The starting design is a 94-residue minibinder that sets its first and fourth helices against a putative nucleotidyltransferase from Clostridiaceae, possibly one domain of the full protein.

Target: MQDYVLNEIKEIAIKYEVEKVVLFGSRARGDHSETSDYDIAIFEKDLSLISKTLLCSDIEEIHTLKKIDVVFVNKDLNDKVMENIKNEGVVIYEQARNQTD

Starting design: SIEEVLKEIAREYLEEIVKALINGDAKKARRLMEIILEELFSQKSPSGKKIKKARAIAKRDLNKTIEEAKDLTEEELQIKILAIVAKVYKIISQ

Computed backbone of the complex, before any changes:
């Protein structure tokens, strides 16, 4: 992945130990413009409300004028949003599952 | 620390301000945010310049959250409110 914004999001995902980050929307489909939003889905299991808040705060501090829309995947997520993530999503970060710990 | 402040605000105010947002009670949501800001300012005693900046940012972000509230889940509203608090805290702690 050669995108500065996505690289910064990956570093933040590592810091907060999220399970997976998926890019969706026009940038995932490839029909975006230079000014298009980033649509980011975060898969996590155990993040507290405070950690989710600080993760979002770190994303907002990324040096860009482009809007980064973050959703946390859970049971209450809008069905249309979940469908977009499933059908067009590009995994930009996924935590390695390691059984040797 | 920022984590401790966020936990305190979440414990004391979050349920009520989020309920106001869900119910479309913008006046109550604004009143509750002012109470939160005054508590933060009392703790940190920031300069008048920082107070002015923090109030402007909180007003802008709360108004946007009020506009979006019908399209957001309860957790999303919680995160947006706490993100305002985090941003204000960073401003007044510099």
């Amino acid at each position: 992945m050669q995108d500065y914004v996505l690289n910064e999001i990956k570093e933040i995902a590592i810091k907060y130990e999220v399970e997976k980050v998926v890019l969706f929307g026009s940038r995932a489909r490839g029909d975006h413009s230079e000014t298009s939003d980033y649509d980011i889905a975060i898969f996590e299991k155990d993040l507290s409300l405070i950690s989710k808040t600080l993760l979002c705060s770190d994303i907002e501090e990324i040096h860009t004028l482009k809007k980064i829309d973050v959703v946390f995947v859970n049971k209450d997520l809008n069905d249309k949003v979940m469908e977009n993530i499933k059908n067009e999503g590009v995994v930009i970060y996924e935590q390695a599952r390691n059984q040797t710990d | 620390s920022i984590e401790e402040v966020l936990k305190e605000i979440a414990r004391e105010y979050l349920e009520e301000i989020v309920k106001a947002l869900i119910n479309g009670d913008a006046k109550k949501a604004r009143r509750l945010m002012e109470i939160i800001l005054e508590e933060l300012f009392s703790q940190k005693s920031p300069s008048g310049k920082k107070i002015k900046k923090a109030r402007a940012i909180a007003k802008r972000d709360l108004n946007k959250t009020i506009e979006e509230a019908k399209d957001l889940t309860e957790e999303e509203l919680q995160i947006k409110i706490l993100a305002i608090v985090a941003k204000v805290y960073k401003i007044i702690s510099q």

The structures and binding outcomes described here are all computed predictions, not measurements.

From binder helix 1, I2, E3, L6 and K7 cover a hydrophobic patch formed by target I50 and L54. From helix 4, Q78, I79 and L82 gather around target L49, with I79 also reaching K52 and F72, and L82 reaching T53. Three salt bridges join binder E75 to target K52, K87 to E60, and K90 to E61. Binder K90 also hydrogen-bonds to target S57. Each step modifies the current lead, initially this design, and is compared with it.

## Step 1: Positions 75 and 90

E75L+K90A brings a large predicted loss. Leucine cannot replace the salt bridge to target K52 and only grazes K52 and L49, while alanine is too short to reach target S57 or E61. Binder I79 also loses its hold on target L49. Removing two charge pairs is the likely cost, though their shares cannot be separated.

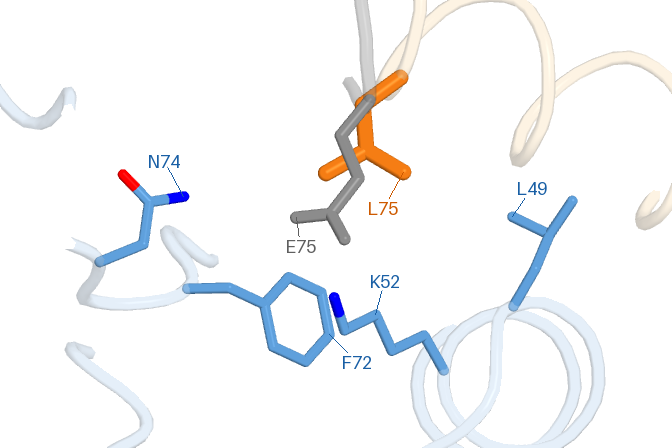
E75L is shown near target L49, K52 and F72, with the old side chain gray, the new one orange and target residues blue. Dashes in these pictures mark polar contacts in a single prediction; a bond that most other predictions lack is treated as absent in the text.

## Step 2: Positions 2 and 75

With I2T+E75R, predicted affinity falls sharply. The variant has no reliable pose, so only the old contacts can guide interpretation. Threonine offers target L54 less hydrophobic surface than isoleucine does, and arginine puts a positive charge where glutamate pairs with target K52.

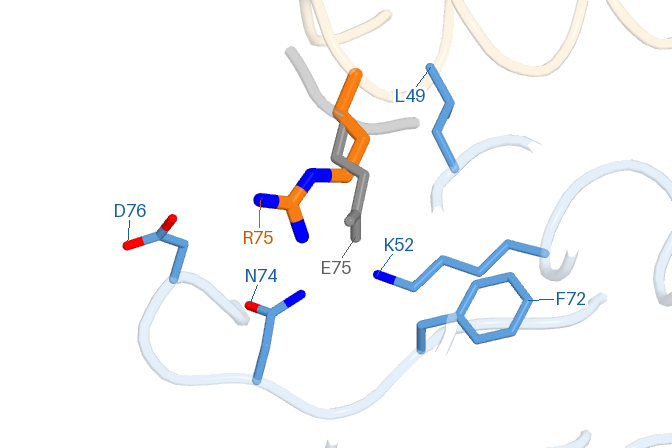
E75R is shown with target L49, K52, F72, N74 and D76.

## Step 3: Positions 3 and 79

E3F+I79Y underperforms badly in silico. The binder cannot be placed with confidence. In the lead, E3 rests on target L54 and I79 sits among target L49, K52 and F72. A tyrosine ring may crowd that site, although the phenylalanine could also contribute.

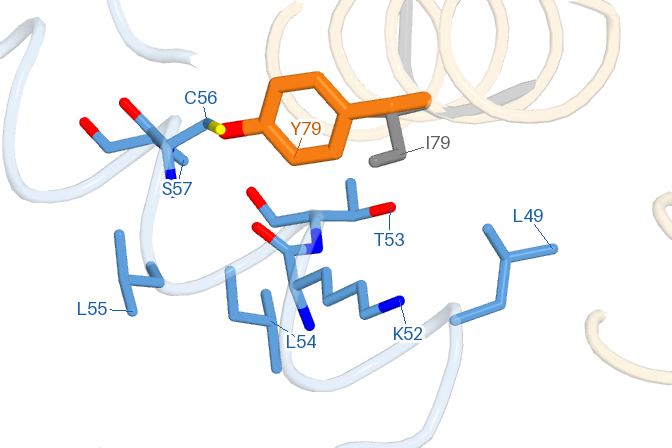
I79Y, laid onto the lead's pose, is shown with target L49, K52, T53 and C56.

## Step 4: Positions 2 and 73

I2Y+T73K is far inferior by the score. Tyrosine lies against target L54 just as isoleucine does. Binder position 73, in a loop, goes from no stable contact to a faint one with target D76. These contacts do not explain the loss.

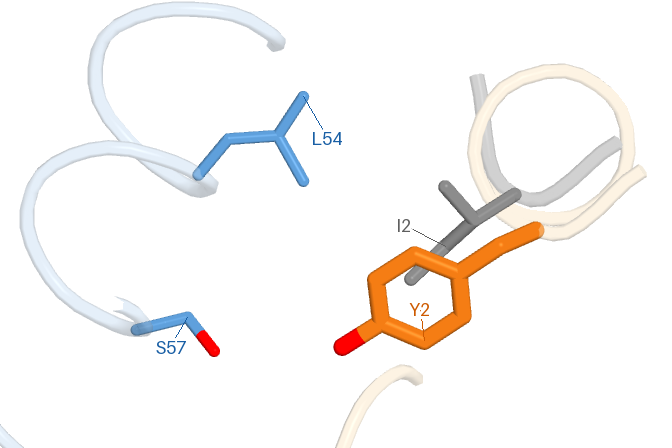
I2Y is shown beside target L54 and S57.

## Step 5: Positions 78 and 87

Q78N+K87Y is expected to hurt considerably. No dependable pose emerges. Asparagine is one methylene shorter than the glutamine that leans on target L49, and tyrosine lacks the charge that pairs lysine with target E60. Either change could weaken the modelled grip of helix 4.

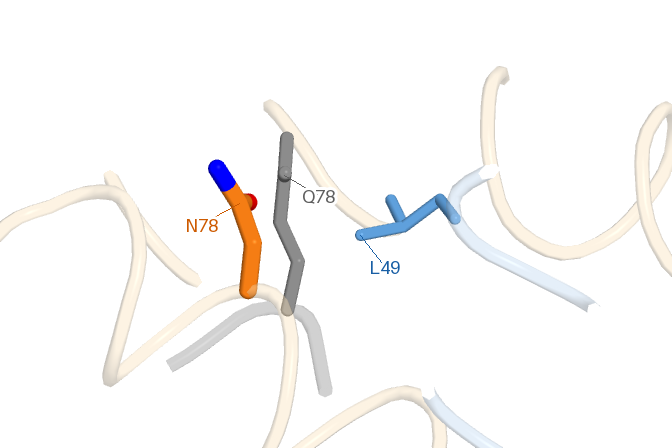
Q78N is shown beside target L49.

## Step 6: Positions 6 and 79

For L6Q+I79V, the predicted loss is large. The docking becomes uncertain. Glutamine brings a polar amide to the spot where leucine covers target I50 and L54, and valine has one carbon fewer to offer target L49, K52 and F72. Hydrophobic packing plausibly suffers on both helices.

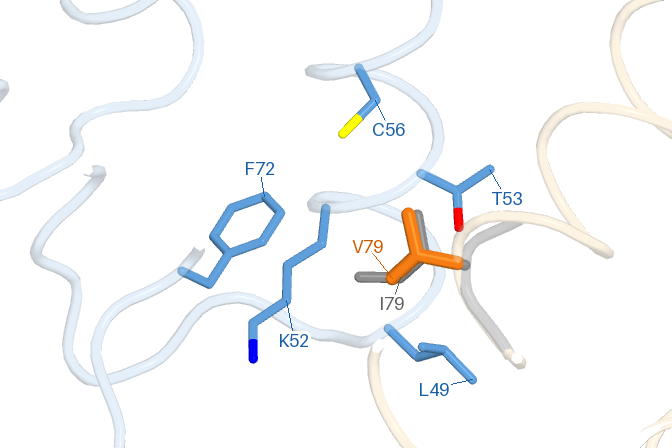
I79V, laid onto the lead's pose, is shown with target L49, K52 and F72.

## Step 7: Positions 3 and 6

E3Q+L6I underperforms in silico. The contacts persist, with glutamine on target L54 and isoleucine on I50 and L54, so they give no clear explanation. Isoleucine branches closer to the backbone than leucine and may fit less well, but that is conjecture. The starting design remains the lead.

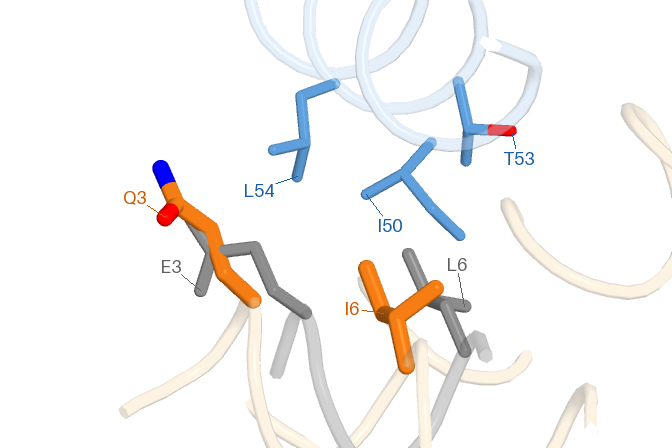
L6I and E3Q are shown with target I50, T53 and L54.

## Step 8: Positions 3 and 7

With E3R+K7E, predicted affinity rises. Arginine keeps the contact with target L54 and adds a hydrogen bond to target S51, while glutamate rests on target I50 as lysine did. Arginine suits such a site because its long stem can cover a hydrophobic neighbor while its tip reaches a hydroxyl. The new bond may explain the gain, but neither substitution is tested alone. Both are carried forward in the new lead.

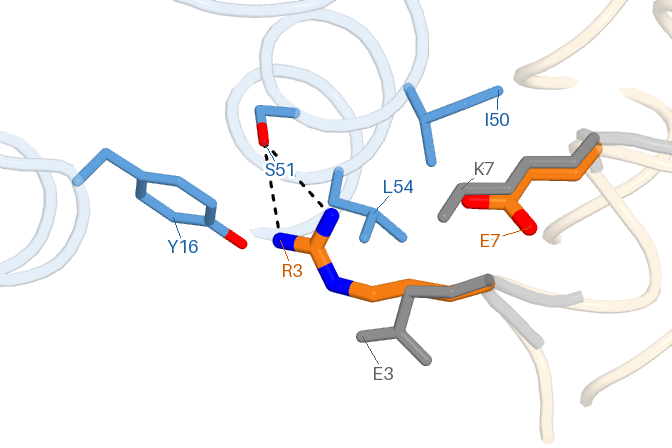
E3R and K7E are shown with target Y16, I50, S51 and L54.

## Step 9: Positions 6 and 83

L6D+A83T produces a steep predicted loss. There is no trustworthy pose to inspect. Aspartate would hold a charge against target I50 and L54, where shedding its water is probably costly. The effect of threonine, replacing an alanine that just brushes target T53, cannot be separated out.

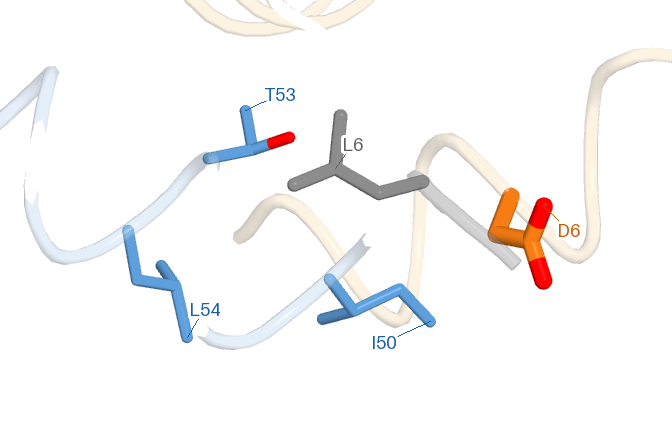
L6D is shown with target I50, T53 and L54.

## Step 10: Positions 6 and 87

Under L6F+K87E, predicted affinity falls a long way. The binder's placement is unresolved. Phenylalanine is hydrophobic but may be too bulky for leucine's seat on target I50 and L54. Glutamate at binder position 87 would turn the attraction to target E60 into repulsion.

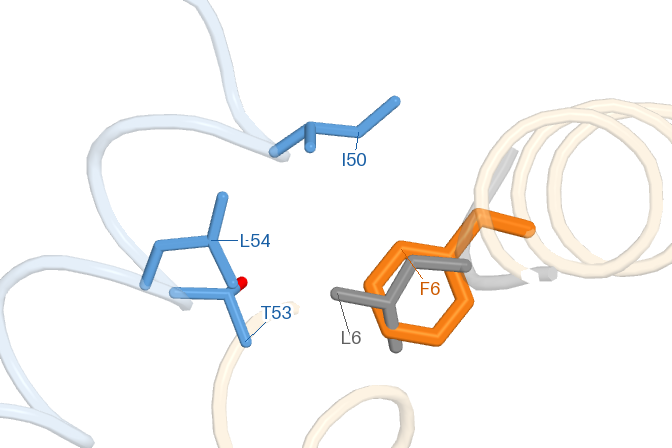
L6F is shown with target I50, T53 and L54.

## Step 11: Positions 14 and 78

L14I+Q78V scores as markedly inferior. Binder position 14 gives up a faint contact with target L49, and valine scarcely reaches that leucine, against which glutamine lies. Binder E75 shifts its packing from target K52 to L49, I79 leaves F72, and L82 leaves L49. Shortening position 78 may unsettle this whole cluster, a reading that also fits step 5.

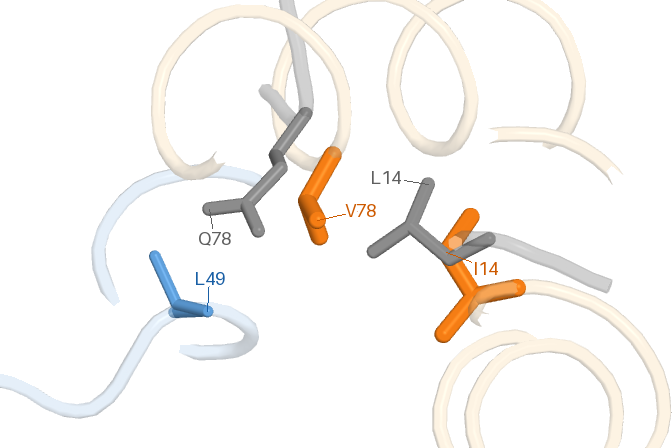
Q78V and L14I are shown around target L49.

## Step 12: Positions 79 and 82

I79L+L82K is expected to hurt greatly. No convincing complex is predicted. In the current lead, I79 meets target L49, K52, C56 and F72, and L82 covers L49 and T53. Leucine reshapes the first contact, while lysine brings a charge into the largely nonpolar second one.

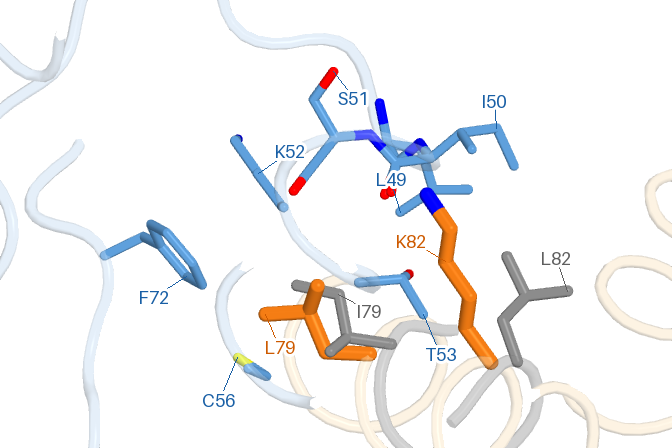
I79L and L82K, laid onto the lead's pose, are shown with target L49, K52, T53, C56 and F72.

## Step 13: Positions 75 and 76

E75Q+E76N gives a predicted loss. Glutamine still lies against target K52, but a neutral hydrogen bond replaces the salt bridge. Binder position 76 merely trades a glancing contact with target V71 for one with F72. The missing charge pair is a reasonable suspect, consistent with steps 1 and 2.

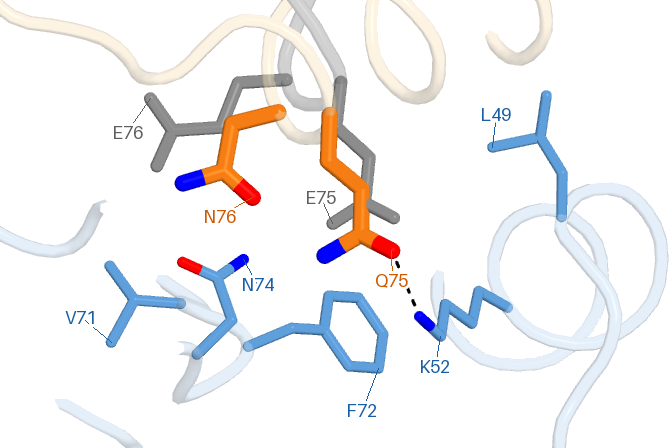
E75Q and E76N are shown with target K52, V71 and F72.

## Step 14: Positions 75 and 79

E75Q+I79N underperforms by a wide margin in silico. Its pose is too uncertain to read. Besides removing the charge that pairs with target K52, it puts a small polar amide among target L49, C56 and F72. Since E75Q accompanies a milder loss in step 13, the asparagine probably adds to the damage.

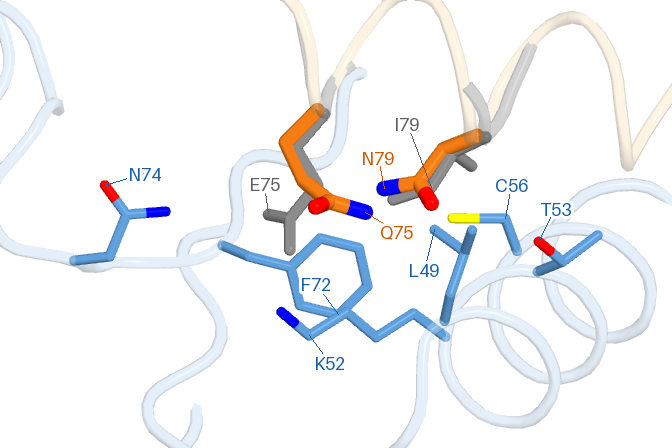
I79N and E75Q, laid onto the lead's pose, are shown with target L49, K52, C56 and F72.

## Step 15: Positions 79 and 82

After I79L+L82F, predicted affinity drops steeply. Leucine keeps target L49, K52 and F72 but misses C56, and phenylalanine adds target I50 to L49 and T53. Binder R3 gains contact with target I50, and L6 with T53, but R3 loses its hydrogen bond to S51 and E75 its packing against K52. The ring may be nudging the interface out of alignment, so that added contacts do not mean a better fit.

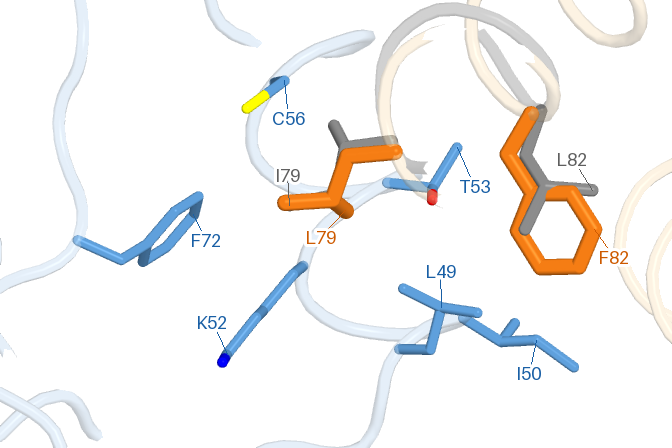
I79L and L82F are shown with target L49, I50, K52, T53, C56 and F72.

## Step 16: Positions 44 and 83

K44F+A83M outperforms the current lead in silico. Position 44, on binder helix 2, makes no lasting target contact with either side chain. At position 83, where alanine only skims target T53, methionine lies across T53, C56, S57 and E60. Its long, flexible side chain appears to fill unused space, although an indirect effect of K44F cannot be excluded. Both substitutions are kept.

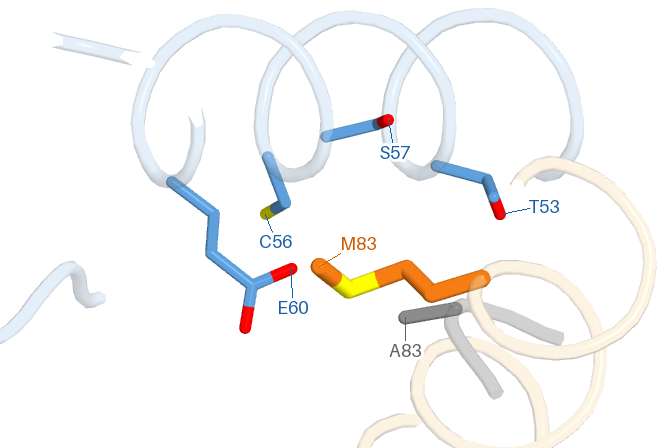
A83M is shown with target T53, C56, S57 and E60.

## The resulting design

The best design overall carries E3R+K7E+K44F+A83M. It outperforms the starting design in silico, and its interface is predicted with confidence.

Final design: SIREVLEEIAREYLEEIVKALINGDAKKARRLMEIILEELFSQFSPSGKKIKKARAIAKRDLNKTIEEAKDLTEEELQIKILMIVAKVYKIISQ

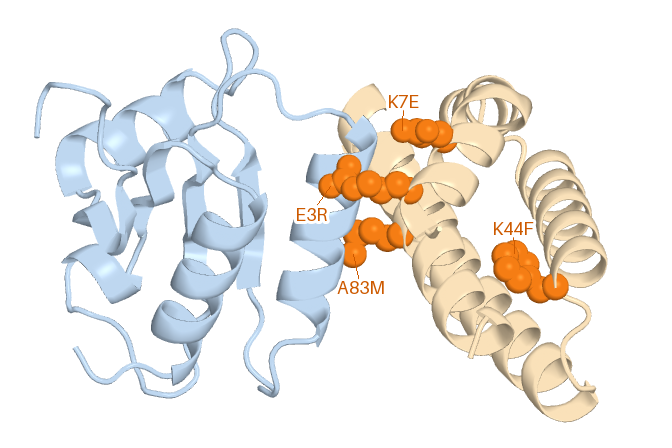
The final complex is shown with the target pale blue, the binder pale orange and the side chains that differ from the start as orange spheres.

## What this target wants

The predictions favor an aliphatic core, with binder I2 and L6 on the target's I50 and L54 patch, and I79 and L82 around target L49. Every variant that changes one of these loses ground, even with a close substitute, though always alongside a second substitution. Long side chains appear to suit the neighboring sites: glutamine at binder position 78 against target L49, methionine at 83 across T53, C56, S57 and E60, and arginine at 3, accompanied by glutamate at 7, to reach S51.

Around this core, the predictions favor complementary charges: binder E75 for target K52, K87 for E60, and K90 for E61. They argue against neutralizing or reversing those charges, shortening position 78, and placing polar groups or aromatic rings in the aliphatic core.